Target, a CdiI C-terminal domain-containing protein from Neisseria (possibly one domain of it): MFGIFFKDKGTSFDNGYGMHILASISLGEYVEELHIPIDYWGIEEYKNSWATSIADGIEKKQHSVLITSMHEPESLNFISTWIIYYDGEISYKSAFTYQ

Starting design, a 94-residue helical minibinder: NSAASAADIEEIVDLMKRIIGLLKQGPKRDKQEFKDAVERFERAVRRAARRAKDPAGAEAELVRRYRRLVEQVPPPVKSDARALLSEIREAFRQ

A model of the two together, with the target as the first chain:
């Protein structure tokens, strides 16, 4: 199973770094809990981004970039991502992406 | 050369500490300092992988040092720091 899934009810909380929602990322057997910041993007922006990136990566047999932290452009020096590669056996990594 | 490998490992650990410290500052961290630290880390890990007399041992030690560094950090910092682990594994996969 591959994807990012917001946890129960989408309850937001301040984890010391702004408002976040709990999510899990599932990459086959790998599962990790994430804190997804929502001060800039909301749930729908993340979901749309994930859906678009996955569909495009599968169609082109290249890769999908799943954004897991998005902040105001003025505050950004990187975006946290998970990247799924579809060229050959499916593989994945966590990465910093710069705009 | 185990002395060179040890020095390479300590350089990488110092850079991981610097990057984790910057991550703890949140989004207002110095953008250029963070980018520079990450670029230096990537170069240092790739260099260590090329130079390692025992690549499997060097990778295992770097993973151990990474895990110790992230053991007590807040969850959002630990999540962001996962990119460091991915880079270590990628560099030694060659």
């Amino acid at each position: 199973m591959f994807g990012i899934f917001f946890k129960d009810k989408g309850t937001s909380f301040d984890n010391g770094y702004g408002m976040h929602i709990l999510a899990s990322i599932s990459l086959g057997e790998y599962v990790e809990e994430l804190h997804i910041p929502i001060d800039y993007w909301g749930i729908e922006e993340y979901k749309n981004s994930w859906a678009t990136s996955i569909a495009d990566g599968i169609e082109k047999k290249q890769h999908s970039v799943l954004i897991t932290s998005m902040h105001e452009p003025e505050s950004l020096n990187f975006i946290s991502t998970w990247i799924i590669y579809y060229d050959g056996e499916i593989s994945y990594k966590s990465a910093f992406t710069y705009q | 050369n185990s002395a060179a490998s040890a020095a390479d490992i300590e350089e990488i650990v110092d850079l991981m500490k610097r990057i984790i410290g910057l991550l703890k500052q949140g989004p207002k961290r110095d953008k250029q300092e963070f980018k520079d630290a990450v670029e230096r880390f990537e170069r240092a890990v790739r260099r260590a992988a090329r130079r390692a007399k025992d690549p499997a041992g060097a990778e295992a030690e770097l993973v151990r040092r990474y895990r110790r560094l992230v053991e007590q950090v807040p969850p959002p910092v630990k999540s962001d720091a996962r990119a460091l682990l991915s880079e270590i594994r990628e560099a030694f996969r060659q």

The site combines target strands, bearing H35, F78, S80, K93, S94, F96 and Y98 among others, with loops that include Y17 and the stretch from S69 to N77. All structures and binding effects here are computed, not measured, and may be mistaken. Each variant alters the binder and is compared with the incumbent, the best design so far.

Binder S86, in helix 4, lies against target K93 and S94 and hydrogen-bonds to the S94 backbone. Is the S86->M variant a poorer binder than the incumbent?

Prediction: Yes, much poorer. No reliable bound arrangement emerges. Methionine probably needs too much room and cannot replace the hydroxyl's bond.

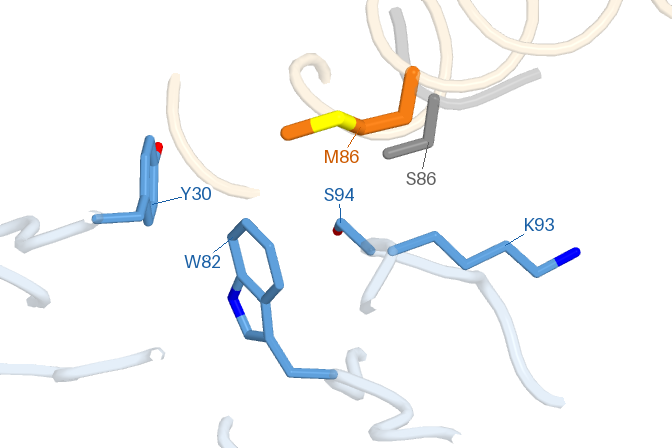
S86->M near target K93 and S94, with the old side chain gray, the new one orange and target residues blue. Each close-up shows one of several predicted models, with close polar atoms joined by dashes; the text counts only contacts that most of the models share.

Binder K24, in helix 1, bonds through its backbone to target Y17. True or false: K24->R would favor binding.

Prediction: False; binding is about the same. Arginine keeps the bond, which needs no particular side chain. K24 stays.

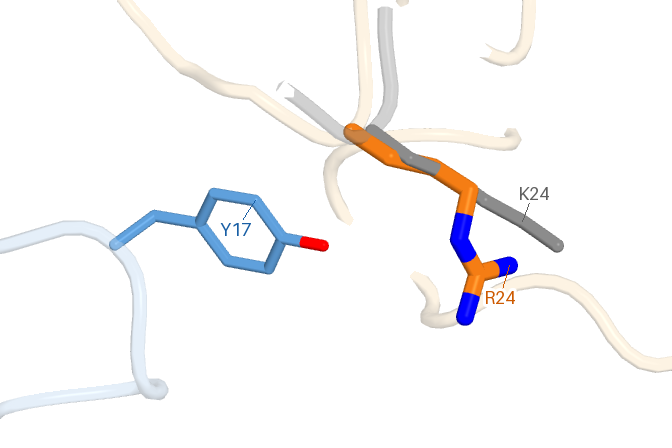
K24->R beside target Y17.

Binder F34, in helix 2, rests on target F78, F96 and Y98. Does F34->N compromise binding?

Prediction: Yes, it does, and the binder's placement becomes uncertain. A small polar amide is likely a poor partner for this aromatic patch.

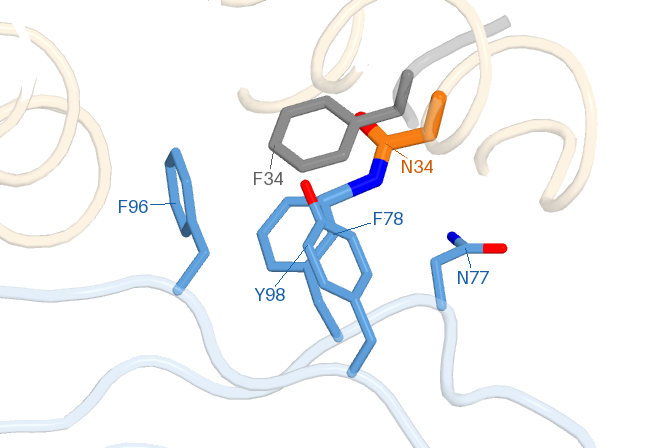
F34->N with target F78, F96 and Y98.

How does S86->Q, replacing the binder serine that bonds to target S94, stack up against the incumbent?

Prediction: Far behind it, with no dependable docking. Glutamine is polar yet fares like methionine, suggesting that size is the problem.

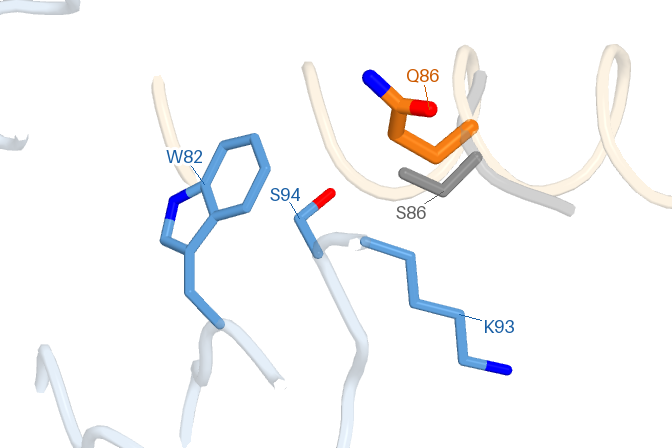
S86->Q near target W82, K93 and S94.

Binder K31, in helix 2, touches target L76 and N77 and bonds to the L76 backbone. What is the impact of K31->F on binding strength?

Prediction: It increases. The ring gives up the bond but keeps both neighbors and reaches target Y98, plausibly burying more nonpolar surface. This variant becomes the incumbent.

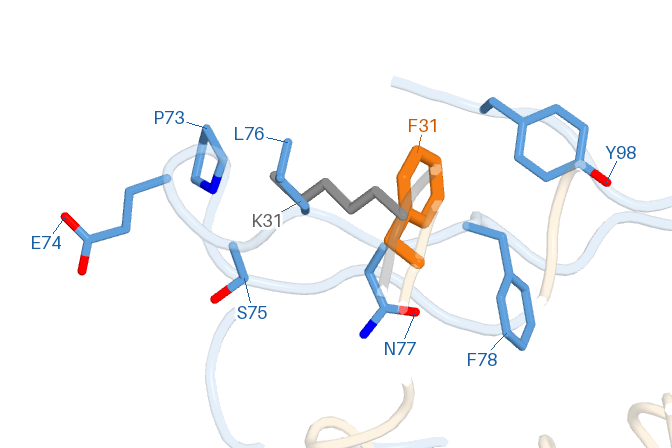
K31->F with target L76, N77 and Y98.

Binder A83, in helix 4, sits on target A95 and F96, its backbone bonded to S94. If the incumbent acquires A83->R, which way would binding move?

Prediction: Sharply downward, most likely. The model cannot place the binder with confidence; arginine presumably does not fit so close to the strand.

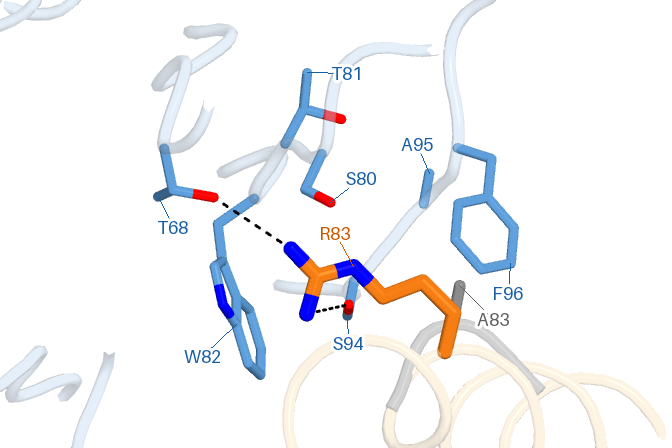
A83->R among target W82, S94, A95 and F96.

Is the A83->P variant, changing that same alanine over target A95 and F96, a poorer binder than the incumbent?

Prediction: No, a better one, and it is carried forward. Proline loses the bond but nestles against target S94, A95 and F96. Binder P27 and P76 gain target H71 and H20 respectively, while some aromatic contacts lapse. The compact ring may seat the helix more favorably.

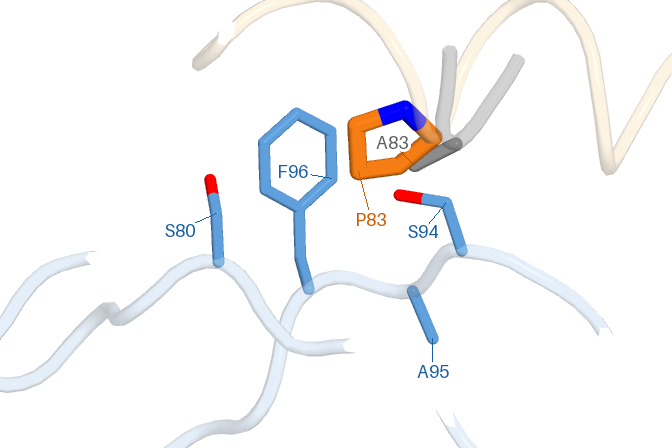
A83->P with target S94, A95 and F96.

Binder I19, in helix 1, only grazes target F96, and binder D80, in helix 4, has a backbone bond to target S80. True or false: I19->Q/D80->L would favor binding.

Prediction: False; it strongly disfavors binding. Neither new residue makes much contact, the bond disappears, and the binder loses contacts with target H20, H35 and H71. Leucine may suit these polar surroundings badly, or glutamine may disturb the binder's fold; their effects cannot be separated.

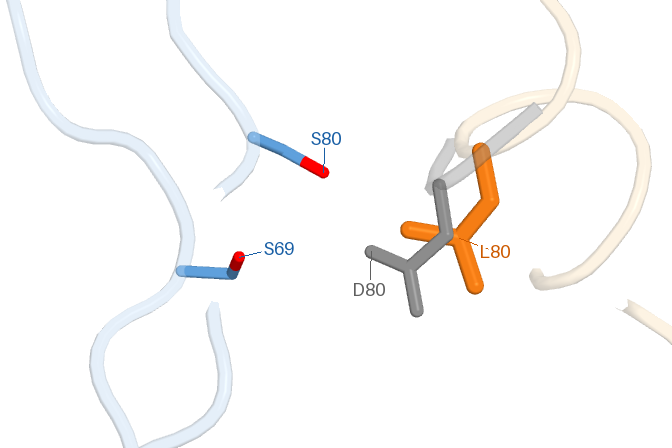
D80->L near target S69 and S80.

Binder F31 now leans on target N77 and F78, and binder D80 retains its backbone bond to target S80. Does F31->K/D80->E compromise binding?

Prediction: It doesn't; it strengthens it, and both changes are kept. The restored lysine runs along the target loop, bonding to E74 and N77. Glutamate keeps the backbone bond, touches target S69 and hydrogen-bonds to H71. These polar links may explain the gain, but this variant isolates neither change.

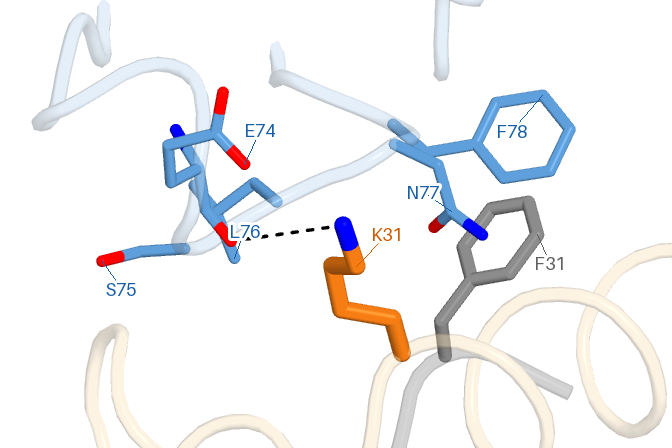
F31->K along target E74, S75, L76 and N77.

Binder P83 covers target S94, A95 and F96. How does P83->A stack up against the incumbent?

Prediction: Behind it. Alanine regains the backbone bond to S94, but binder P74, P75 and P76 lose contacts with target Y17, H35 and H20, respectively. Proline's advantage again seems to lie in positioning the helix.

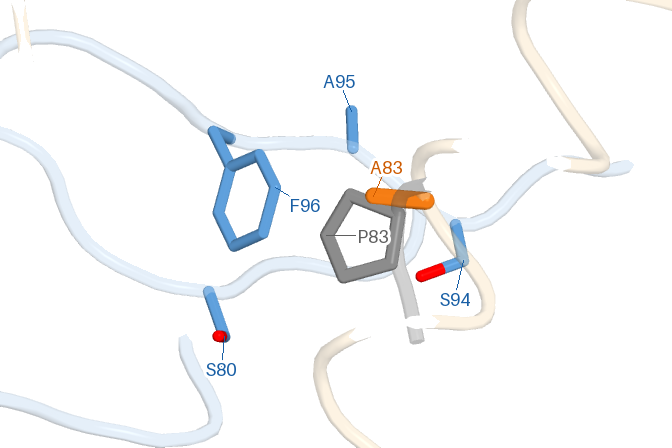
P83->A with target S94, A95 and F96.

Binder F34 now contacts target F78 and F96. What does F34->L do to binding strength?

Prediction: It is essentially unaffected, so F34 stays. Leucine keeps target F78, while binder L23 picks up F96. Given asparagine's result, nonpolar bulk appears to matter more than a ring.

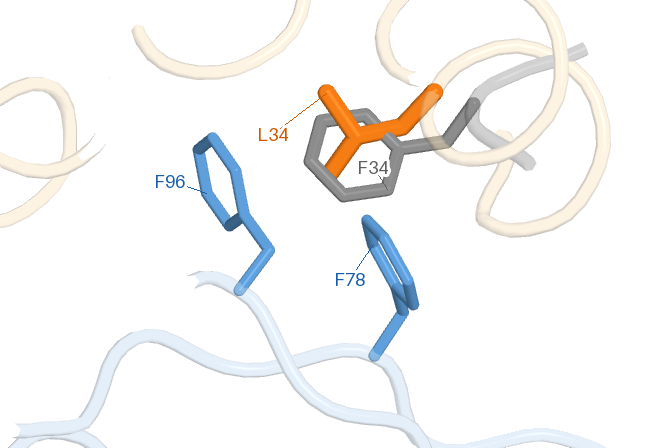
F34->L beside target F78 and F96.

Binder K24 now just brushes target Y17, while binder E80 touches target S69 and bonds to H71 and S80. If the incumbent acquires K24->Q/E80->S, where would binding go?

Prediction: Downward, most likely. Glutamine remains peripheral, and serine keeps only the backbone bond. Losing target H71 is a plausible cause, though the changes are not tested apart.

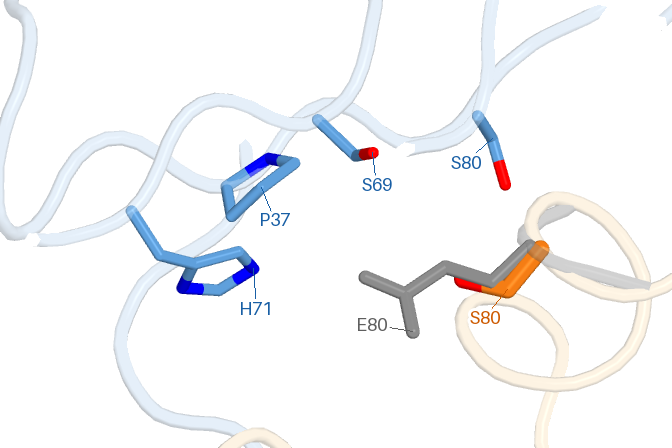
E80->S with target S69, H71 and S80.

Is the K24->E variant, reversing a binder charge at the fringe of target Y17, a poorer binder than the incumbent?

Prediction: No, an equivalent one, and it is not adopted. Glutamate also scarcely meets Y17, so charge here seems unimportant.

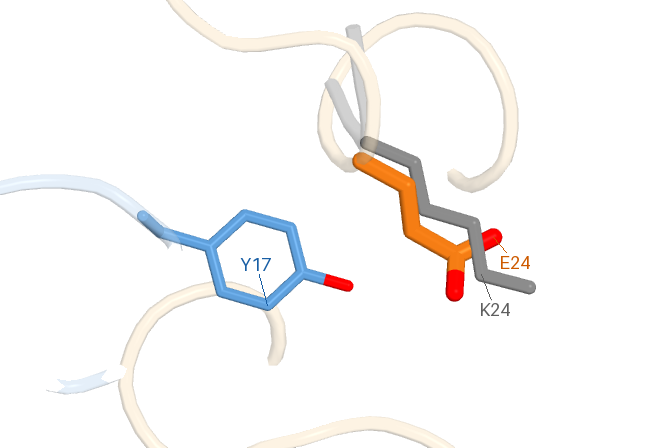
K24->E beside target Y17.

Binder E80 links target S69, H71 and S80. True or false: E80->T would favor binding.

Prediction: False; it greatly disfavors binding. Threonine trades those contacts for target F78, and binder P27 also leaves H71. A short, branched side chain probably cannot reach the loop.

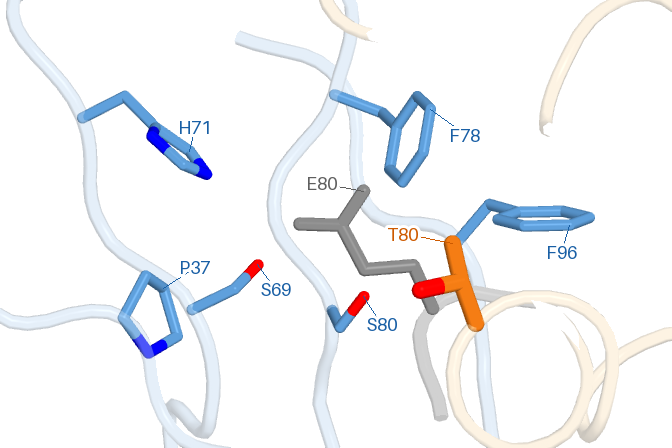
E80->T with target S69, H71, F78 and S80.

Binder K35, in helix 2, lies on target F78. Does K35->Y compromise binding?

Prediction: No, it strengthens it, giving a new incumbent. Tyrosine spans target F78 and Y98. This aromatic packing apparently outweighs minor losses elsewhere at target F96 and N77.

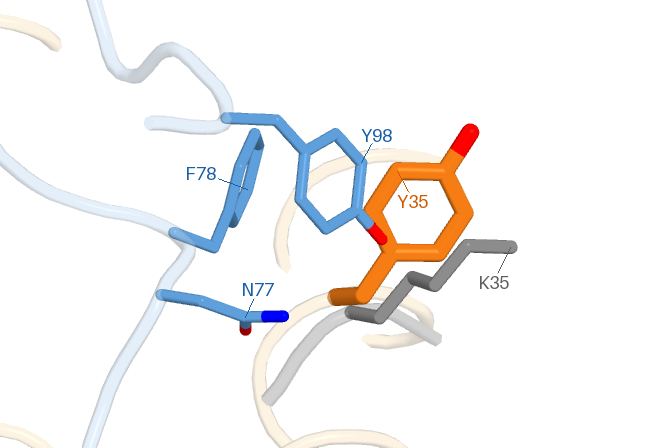
K35->Y with target F78 and Y98.

Binder E80 hydrogen-bonds to target H71 and, through its backbone, to target S80. How does E80->D stack up against the incumbent?

Prediction: Behind it. Aspartate keeps the backbone bond but misses H71, and binder Y35 slips off target Y98. With the charge unchanged, glutamate's extra length looks decisive.

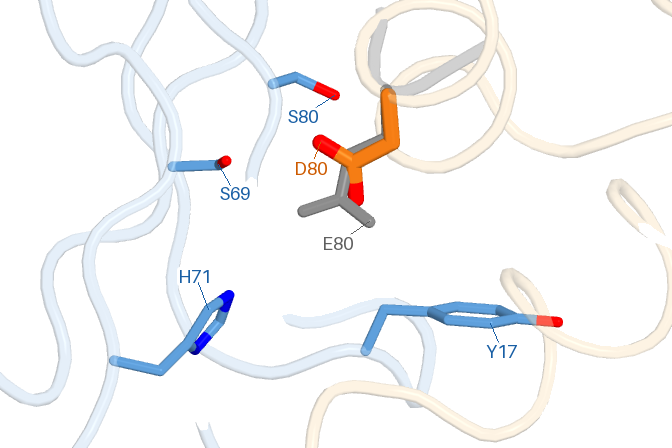
E80->D with target S69, H71 and S80.

The best design overall carries K35->Y/D80->E/A83->P and is predicted to bind far better than the start, with a confidently modelled interface.

Final design: NSAASAADIEEIVDLMKRIIGLLKQGPKRDKQEFYDAVERFERAVRRAARRAKDPAGAEAELVRRYRRLVEQVPPPVKSEARPLLSEIREAFRQ

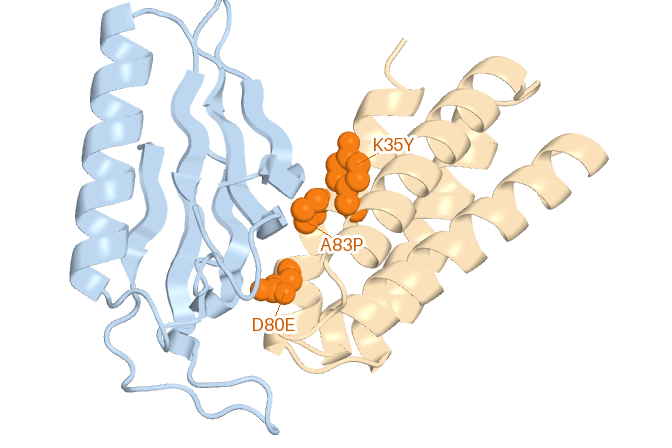
The final complex, with the target pale blue, the binder pale orange and side chains that differ from the start as orange spheres.

The predictions favor nonpolar cover for target F78, F96 and Y98: phenylalanine or leucine at binder position 34 and tyrosine at 35, supported by V38. Along the target strand from K93 to F96, they favor compact binder residues, proline at 83 and serine at 86. At binder position 80 they favor glutamate, long enough to reach target H71.

Binder position 31 seems to depend on context, since phenylalanine helps early but lysine returns alongside E80, and position 24 tolerates either charge. The modelled salt bridges from binder R82 and E90 to target E32 and K93 are present in both the starting and final designs, but go untested, as do binder P75 and P76 against target H35. The predictions argue against long side chains at binder positions 83 and 86, a small polar residue at 34, and shorter replacements for E80.